Designing a minibinder against a bacterial lysozyme family protein

The target is a bacterial protein of the lysozyme family, or possibly one domain of it, and the binder is a 64-residue miniprotein.

Target sequence: QLSVSQEVLNYQKLVNKYAKENHISEYSDYLLAIMQVETGGKGQDVMQSSESLGLAPNSLSPEASIKQACIYFSQMVTKMKREDSDIESVVQSYNYGSGFLDYVIKNGKKYSYELATTFAKEKSGGRKVPYHNEIAAIKGYWRYAYGNQFYVLLVKQYLKQEAPKFDDKIVQKIMD

Starting binder: VNAFTPAERAYVDKHGRRDGRYFAAALRRTGRSVEDFSEDELEALYAAFLEENGDKLNTPEFFQ

The two are predicted to dock like this:
């Protein structure tokens, strides 16, 4: 398990505030992990949430970015709970856009890496780009040119170790 | 100024928040938009953009 940066920790009170306002306090650690993956807590639009408003990149102040991230995340959490999906689908959808959550719901309701790659392959027309991140080592250091198919794995690096589940070996192998 | 035009939003919906969105933003920094180009011109520019930036687009440093 990796630790989030001090810059991310400095925003913990604001994240907790807006998570509470949006009834997603149980996911505050996910929001901090997302901030770490997106920006490391640096810059202005620290959650990269301006996209959910149809704005150009980096157009929100830190507090506005956190507020909007919680609003956007909570909207997807509400749909997830209504449709009996899972939190990993919401996390991936933070990167891909909420259309991915709709896609998962129509395709068995549960997140999988295969669904994330199938969606990105279709959206990118199969176009691949280099991705020299160690999270992608086992796949040969590439991604589809549509968002980041490794996003859930990247976010989970900063979360507490969960109790073992069926696919825990995939996560453990990458983290090892 | 910060809001994307309908054409830019359509481009982002097609190509995604990272690759497509940052390409559209890069065009904006030159005073242009996706609607200023033919489809063939956009594809050539996008391919060049991805070749130059695709590896870096999903790092925290790129977004600063």
């Amino acid at each position: 398990q990796l630790s989030v940066s001090q810059e991310v920790l400095n925003y913990q009170k604001l994240v907790n505030k807006y998570a509470k306002e949006n009834h997603i306090s149980e996911y505050s650690d996910y929001l901090l992990a997302i901030m770490q993956v997106e920006t490391g807590g640096k810059g202005q639009d620290v959650m990269q949430s301006s996209e959910s408003l149809g704005l150009a990149p980096n157009s929100l102040s830190p507090e506005a970015s956190i507020k909007q991230a919680c609003i956007y995340f909570s909207q997807m959490v509400t749909k997830m709970k209504r449709e009996d999906s899972d939190i990993e689908s919401v996390v991936q959808s933070y990167n891909y856009g909420s259309g991915f959550l709709d896609y998962v719901i129509k395709n068995g309701k549960k997140y999988s890496y295969e669904l994330a790659t199938t969606f990105a392959k279709e959206k990118s027309g199969g176009r691949k780009v280099p991705y020299h991140n160690e999270i992608a080592a086992i796949k040969g250091y590439w991604r589809y040119a549509y968002g980041n198919q490794f996003y859930v794995l990247l976010v989970k690096q900063y979360l507490k170790q969960e109790a073992p589940k069926f696919d825990d070996k995939i996560v453990q192998k990458i983290m090892d | 100024v910060n809001a994307f035009t309908p054409a830019e939003r359509a481009y982002v919906d097609k190509h995604g928040r990272r690759d497509g969105r940052y390409f559209a933003a890069a065009l904006r920094r030159t005073g242009r938009s996706v609607e200023d180009f033919s489809e063939d011109e956009l594809e050539a520019l996008y391919a060049a953009f991805l070749e130059e930036n695709g590896d870096k687009l999903n790092t925290p440093e790129f977004f600063q």

The site combines helical residues, such as target E38 and E51, with the loop from G54 to N58 and a region of strands and loops between R127 and N148. All structures and binding outcomes here come from computer prediction, with none measured. Every substitution is in the binder, and each mutant is compared with the template, the best design up to that point.

1. What happens with A3V and D55K? Binder A3, in the opening loop, grazes target G54 and L55. D55, in helix 3, rests on target P130 and hydrogen-bonds to the side chain and backbone of H132. Result: Computed binding falls sharply, and no reliable pose emerges. Lysine cannot accept hydrogen bonds as aspartate does, which may matter, although valine could share the blame.

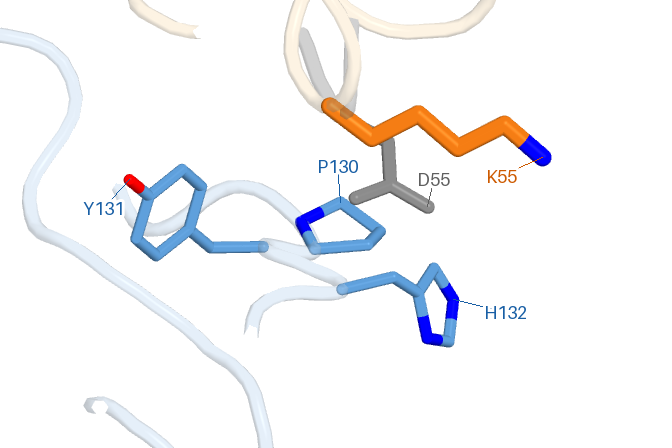
D55K beside target P130, Y131 and H132, with the old side chain gray, the new one orange and target residues blue. Dashes in these pictures mark polar contacts in a single prediction; the text goes by what most predictions agree on, which may be fewer bonds.

2. How does A3D fare with R28M? Both original residues lie at the fringe, A3 by target G54 and L55, and R28, in helix 2, by target A56. Result: The pair is predicted to destabilize the complex severely, leaving the binder's placement uncertain. Such faint original contacts do not explain the loss.

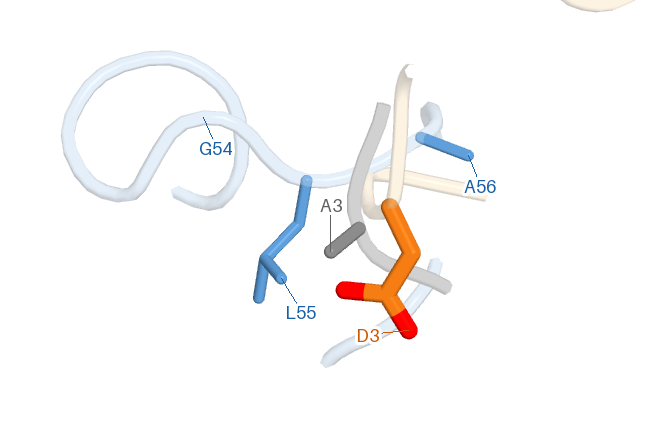
A3D near target G54, L55 and A56, overlaid on the template's pose.

3. What about A3Y with F4I? Next to the lightly engaged A3, binder F4 lies against target L55, A56 and P57 and makes a backbone hydrogen bond to target G54. Result: Computed binding goes up, and this mutant becomes the template. Y3 packs against target L55, while I4 keeps the backbone bond and touches target G54 and A56. The tyrosine ring plausibly covers the leucine better than alanine could, but the substitutions are not tested apart.

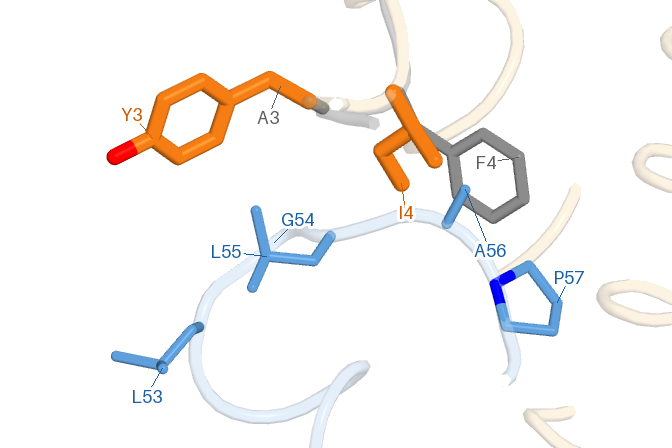
F4I and A3Y along target L53 through P57.

4. What follows from N2P and G54A? Binder N2, in the opening loop, pairs its backbone with that of target A56. Binder G54, in helix 3, hydrogen-bonds through its backbone to target R143. Result: The prediction is much poorer, with no dependable binding geometry. Proline lacks a backbone NH and alanine adds bulk at a close approach, so either could disturb these bonds.

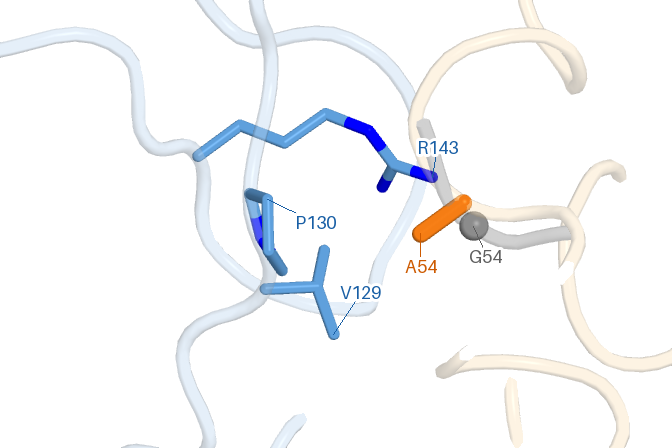
G54A with target V129, P130 and R143.

5. Can R17W and D55G be accommodated? Binder R17, in the loop before helix 2, forms a salt bridge with target E51 and leans on Y96, while D55 holds target H132. Result: Computed binding drops steeply, and the model cannot place the binder with confidence. Tryptophan has no charge to offer the glutamate and glycine has no side chain for the histidine, so both are suspects.

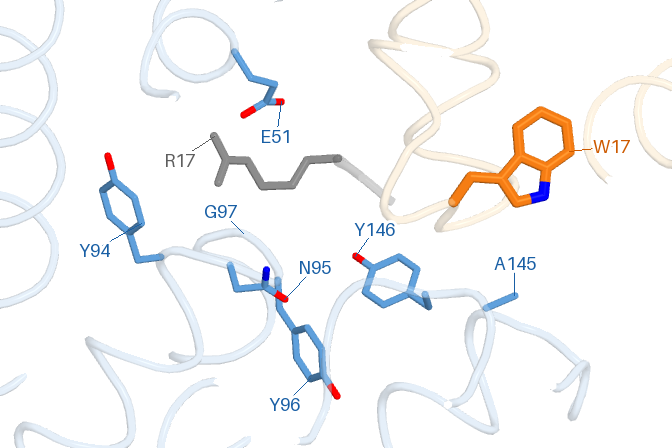
R17W overlaid on the template's pose, among target E51, Y94 through G97, A145 and Y146.

6. What do N2G and I4V do? Binder N2 and I4 both touch target A56, and their backbones bond to target A56 and G54, respectively. Result: These substitutions are predicted to destabilize the complex, so the template stays. The backbone bonds survive and binder V1 reaches target S59, but neither smaller residue packs on target A56. That lost coverage is a likely cost.

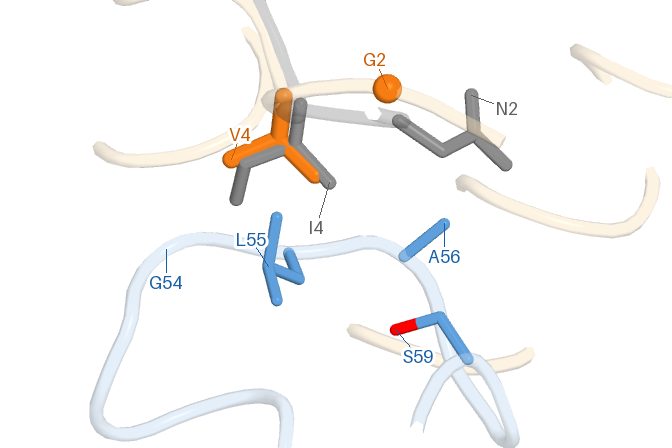
I4V and N2G beside target G54, L55, A56 and S59.

7. How do R28E and L50M compare with the template? Binder R28 only brushes target A56, whereas L50, in helix 3, sits against target R127 and V129. Result: Computed binding is far lower, and the pose is unresolved. Flexible methionine may fit this patch less well than leucine, or the charge reversal may unsettle the binder itself.

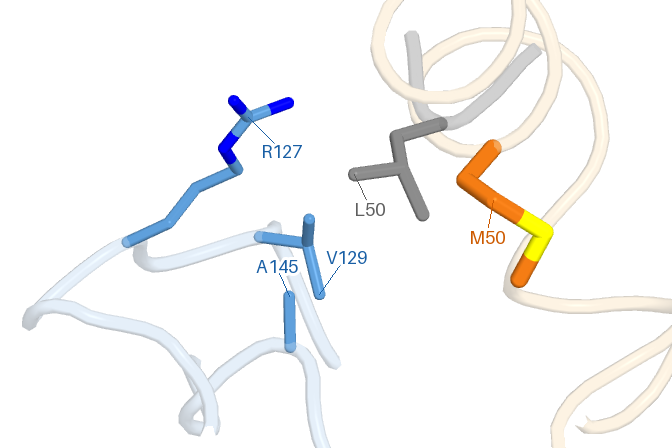
L50M placed on the template's pose, with target R127, V129 and A145.

8. What comes of R21A with Q64W? Binder R21, in helix 2, hydrogen-bonds to target S50 and the backbone of L55 and A56, and touches E51 and P57. Q64, at the end of the closing loop, rests on target K42. Result: The pair is predicted to stabilize the complex, and both substitutions enter the template. A21 retains only contact with target E51. W64 packs on target K42 and bonds to the backbone of T39. Binder D19 and Y22 also gain hydrogen bonds, to the target Y146 backbone and target N58, respectively. These gains may outweigh the arginine's lost bonds, though neither substitution can be credited alone.

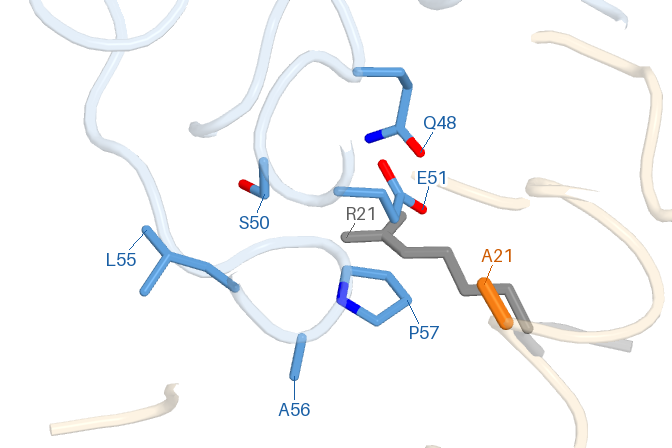
R21A facing target Q48, S50, E51, L55, A56 and P57.

9. What is the effect of K14P and D55G? Binder K14, in helix 1, skims target K123 and Y146, and D55 engages target P130 and H132. Result: Down goes computed binding, by a wide margin, with no trustworthy pose. Proline may break helix 1, while glycine again removes the carboxylate that meets target H132.

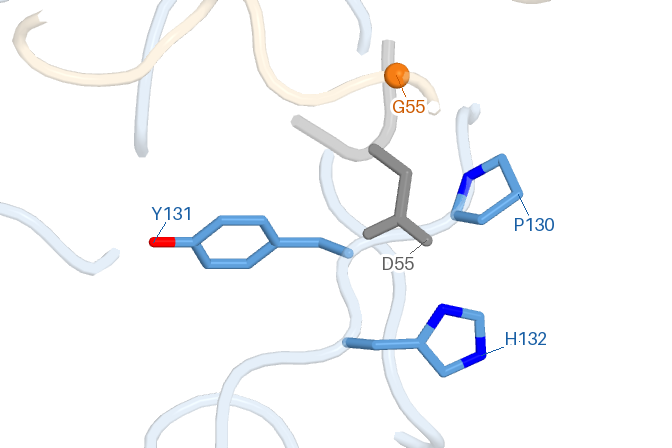
D55G superimposed on the template's pose, near target P130, Y131 and H132.

10. Where do Y3H and R28V lead? Binder Y3 covers target L55, and R28 has only a glancing contact with target A56. Result: The model predicts a greatly destabilized complex and settles on no clear arrangement. Histidine is smaller and more polar than tyrosine, and valine is a poor helix former. Every mutant at position 28 so far has done badly, hinting at a role beyond direct contact, but each carries another change.

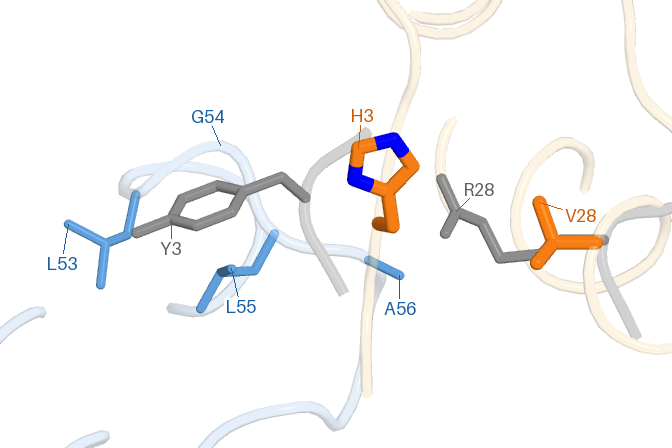
Y3H and R28V on the template's pose, with target L53 through A56.

11. What if D55G accompanies W64E? Binder D55 bonds to target H132, and W64 contacts target T39 and K42. Result: A large fall in computed binding leaves the docking in doubt. Glutamate might pair with the target lysine, but it gives up the broad tryptophan ring. D55G has now fared badly with three different partners, which implicates it without isolating it.

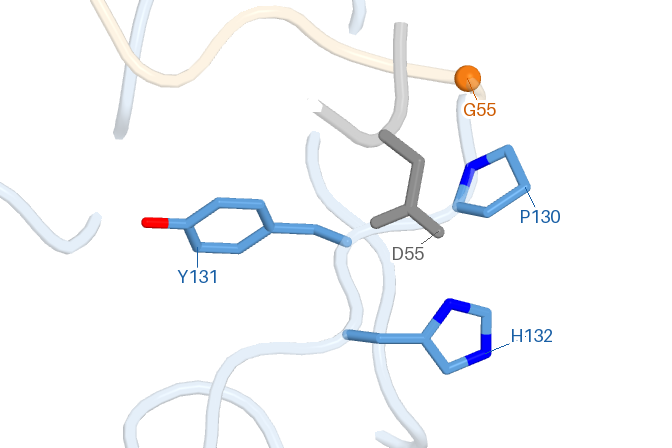
D55G by target P130, Y131 and H132, shown on the template's pose.

12. How does the interface take H15Y and D19Y? Binder H15, in helix 1, just reaches target A145 and Y146. D19, in helix 2, forms a salt bridge with target R143 and bonds to the backbone of Y146 and G147. Result: Computed binding goes down markedly. Y15 stays peripheral. Y19 hydrogen-bonds to target R143 and packs on A145 through G147, but the salt bridge and backbone bonds are gone, and binder L50 loses target R127. A compact carboxylate probably suits this polar spot better than a ring.

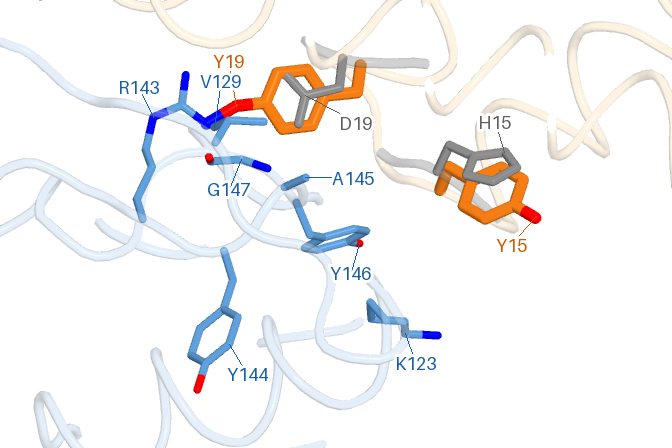
D19Y and H15Y with target K123, V129 and R143 through G147.

13. What changes with I4L and K14R? Binder I4 lies on target G54 and A56, and K14 barely meets target K123 and Y146. Result: Computed binding is about level, and the template is kept. L4 preserves the backbone bond and adds contact with target L55, R14 remains marginal, and binder R17 gains a hydrogen bond to target Y72. Both substitutions conserve their chemistry, which may explain the tolerance.

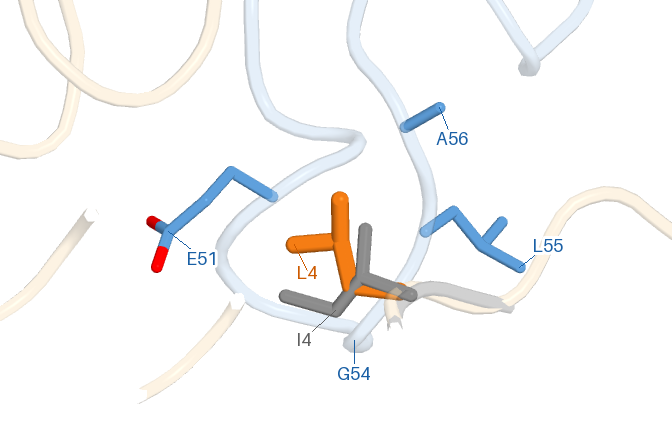
I4L near target E51, G54, L55 and A56.

14. How about I4F with F63Y? Binder I4 bonds through its backbone to target G54, while F63, in the closing loop, packs against target E38, T39 and Q48. Result: Up goes computed binding, making this the new template. The restored F4 sits on target P57, and binder Y3 takes over the backbone bond to target G54, although N2 loses its hydrogen bonds. Y63 keeps target Q48 and bonds through its backbone to target N58. The gain may come from resettling both ends of the binder, and it suggests that isoleucine at position 4 was never essential.

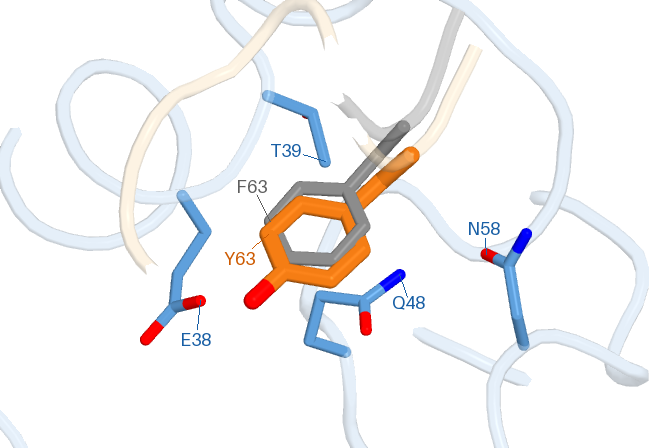
F63Y among target E38, T39, Q48 and N58.

15. What do Y46W and D55E bring? Both sit in helix 3, where Y46 grazes target R127 and A145, and D55 holds target P130 and H132. Result: Predicted stability is essentially unchanged, so neither is adopted. W46 is still at the margin. E55 loses the bond to the target H132 backbone but keeps the side-chain bond and the packing. Set against the lysine and glycine mutants, this suggests that the carboxylate matters more than its exact reach.

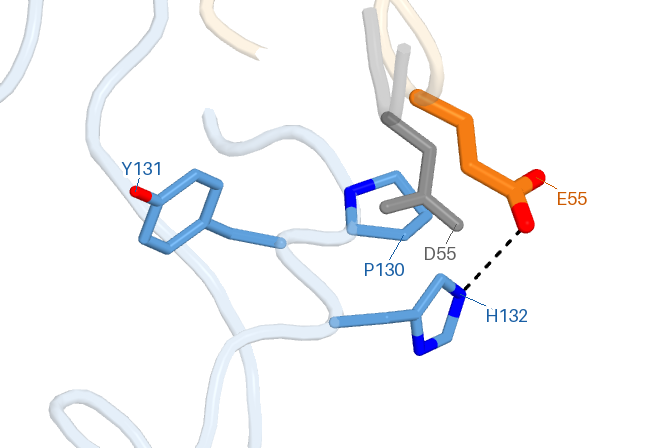
D55E alongside target P130, Y131 and H132.

16. What is the outcome of R9M and N58F? Binder R9, in helix 1, has a salt bridge to target E51, and binder N58, in the closing loop, touches target N148. Result: Computed binding holds roughly steady, and the template remains. M9 makes no lasting contact, while F58 spreads over target N95, Y131, R143, G147 and N148. The added packing may offset the lost salt bridge, or neither may matter much.

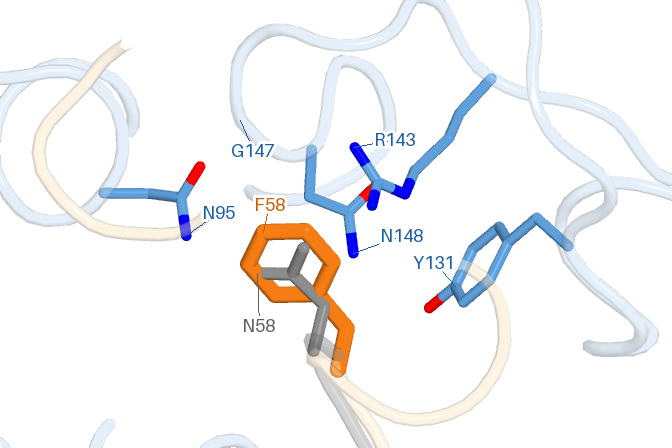
N58F with target N95, Y131, R143, G147 and N148.

17. How do A21H and P60Q perform? Binder A21 now only brushes target E51 and P57, and P60, in the closing loop, rests on target E38 and T39. Result: The substitutions are predicted to destabilize the complex strongly. H21 packs on target E51 and P57 and bonds to the L55 backbone, while Q60 bonds to the target Q36 backbone but leaves E38. Binder F4 loses target P57, Y22 and Y63 lose contacts with target N58, and binder D13 comes close to the like-charged target E51. Extra bulk at position 21 or a looser closing loop could cause this shift.

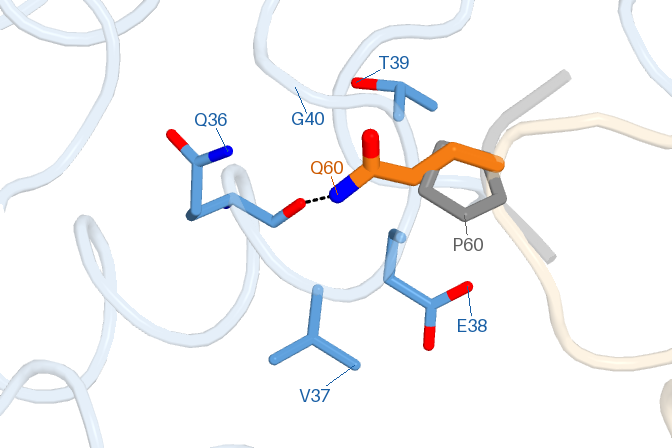
P60Q beside target Q36 through G40.

The best design overall is mutant 14, whose computed binding is far better than the start's and whose interface is confidently predicted. It differs from the start by A3Y, R21A, F63Y and Q64W.

Final binder: VNYFTPAERAYVDKHGRRDGAYFAAALRRTGRSVEDFSEDELEALYAAFLEENGDKLNTPEFYW

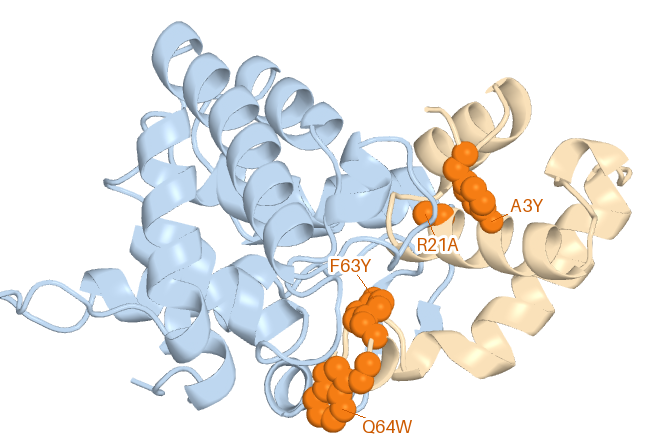
The final complex, with the target pale blue, the binder pale orange and side chains that differ from the start as orange spheres.

What does this target want? Since substitutions came in pairs, preferences at single positions are inferences. The predictions favor a charged center, with binder R17 and R18 facing target E51 and E38, and D19 facing target R143. In helix 3 they favor leucine at 50 against target R127 and V129, glycine at 54 near target R143, and aspartate or glutamate at 55 for target H132.

Around that center, they favor tyrosine at binder position 3 and a sizeable hydrophobic residue at 4 over the target loop from G54 to P57, with alanine at 21. The closing loop does best with P60, Y63 and W64, which meet target E38, T39, Q48 and K42.

The changes to avoid are those seen in the poorest predictions: removing the acids at binder positions 19 and 55, replacing R17, R28 or P60, and introducing proline into helix 1 or at position 2.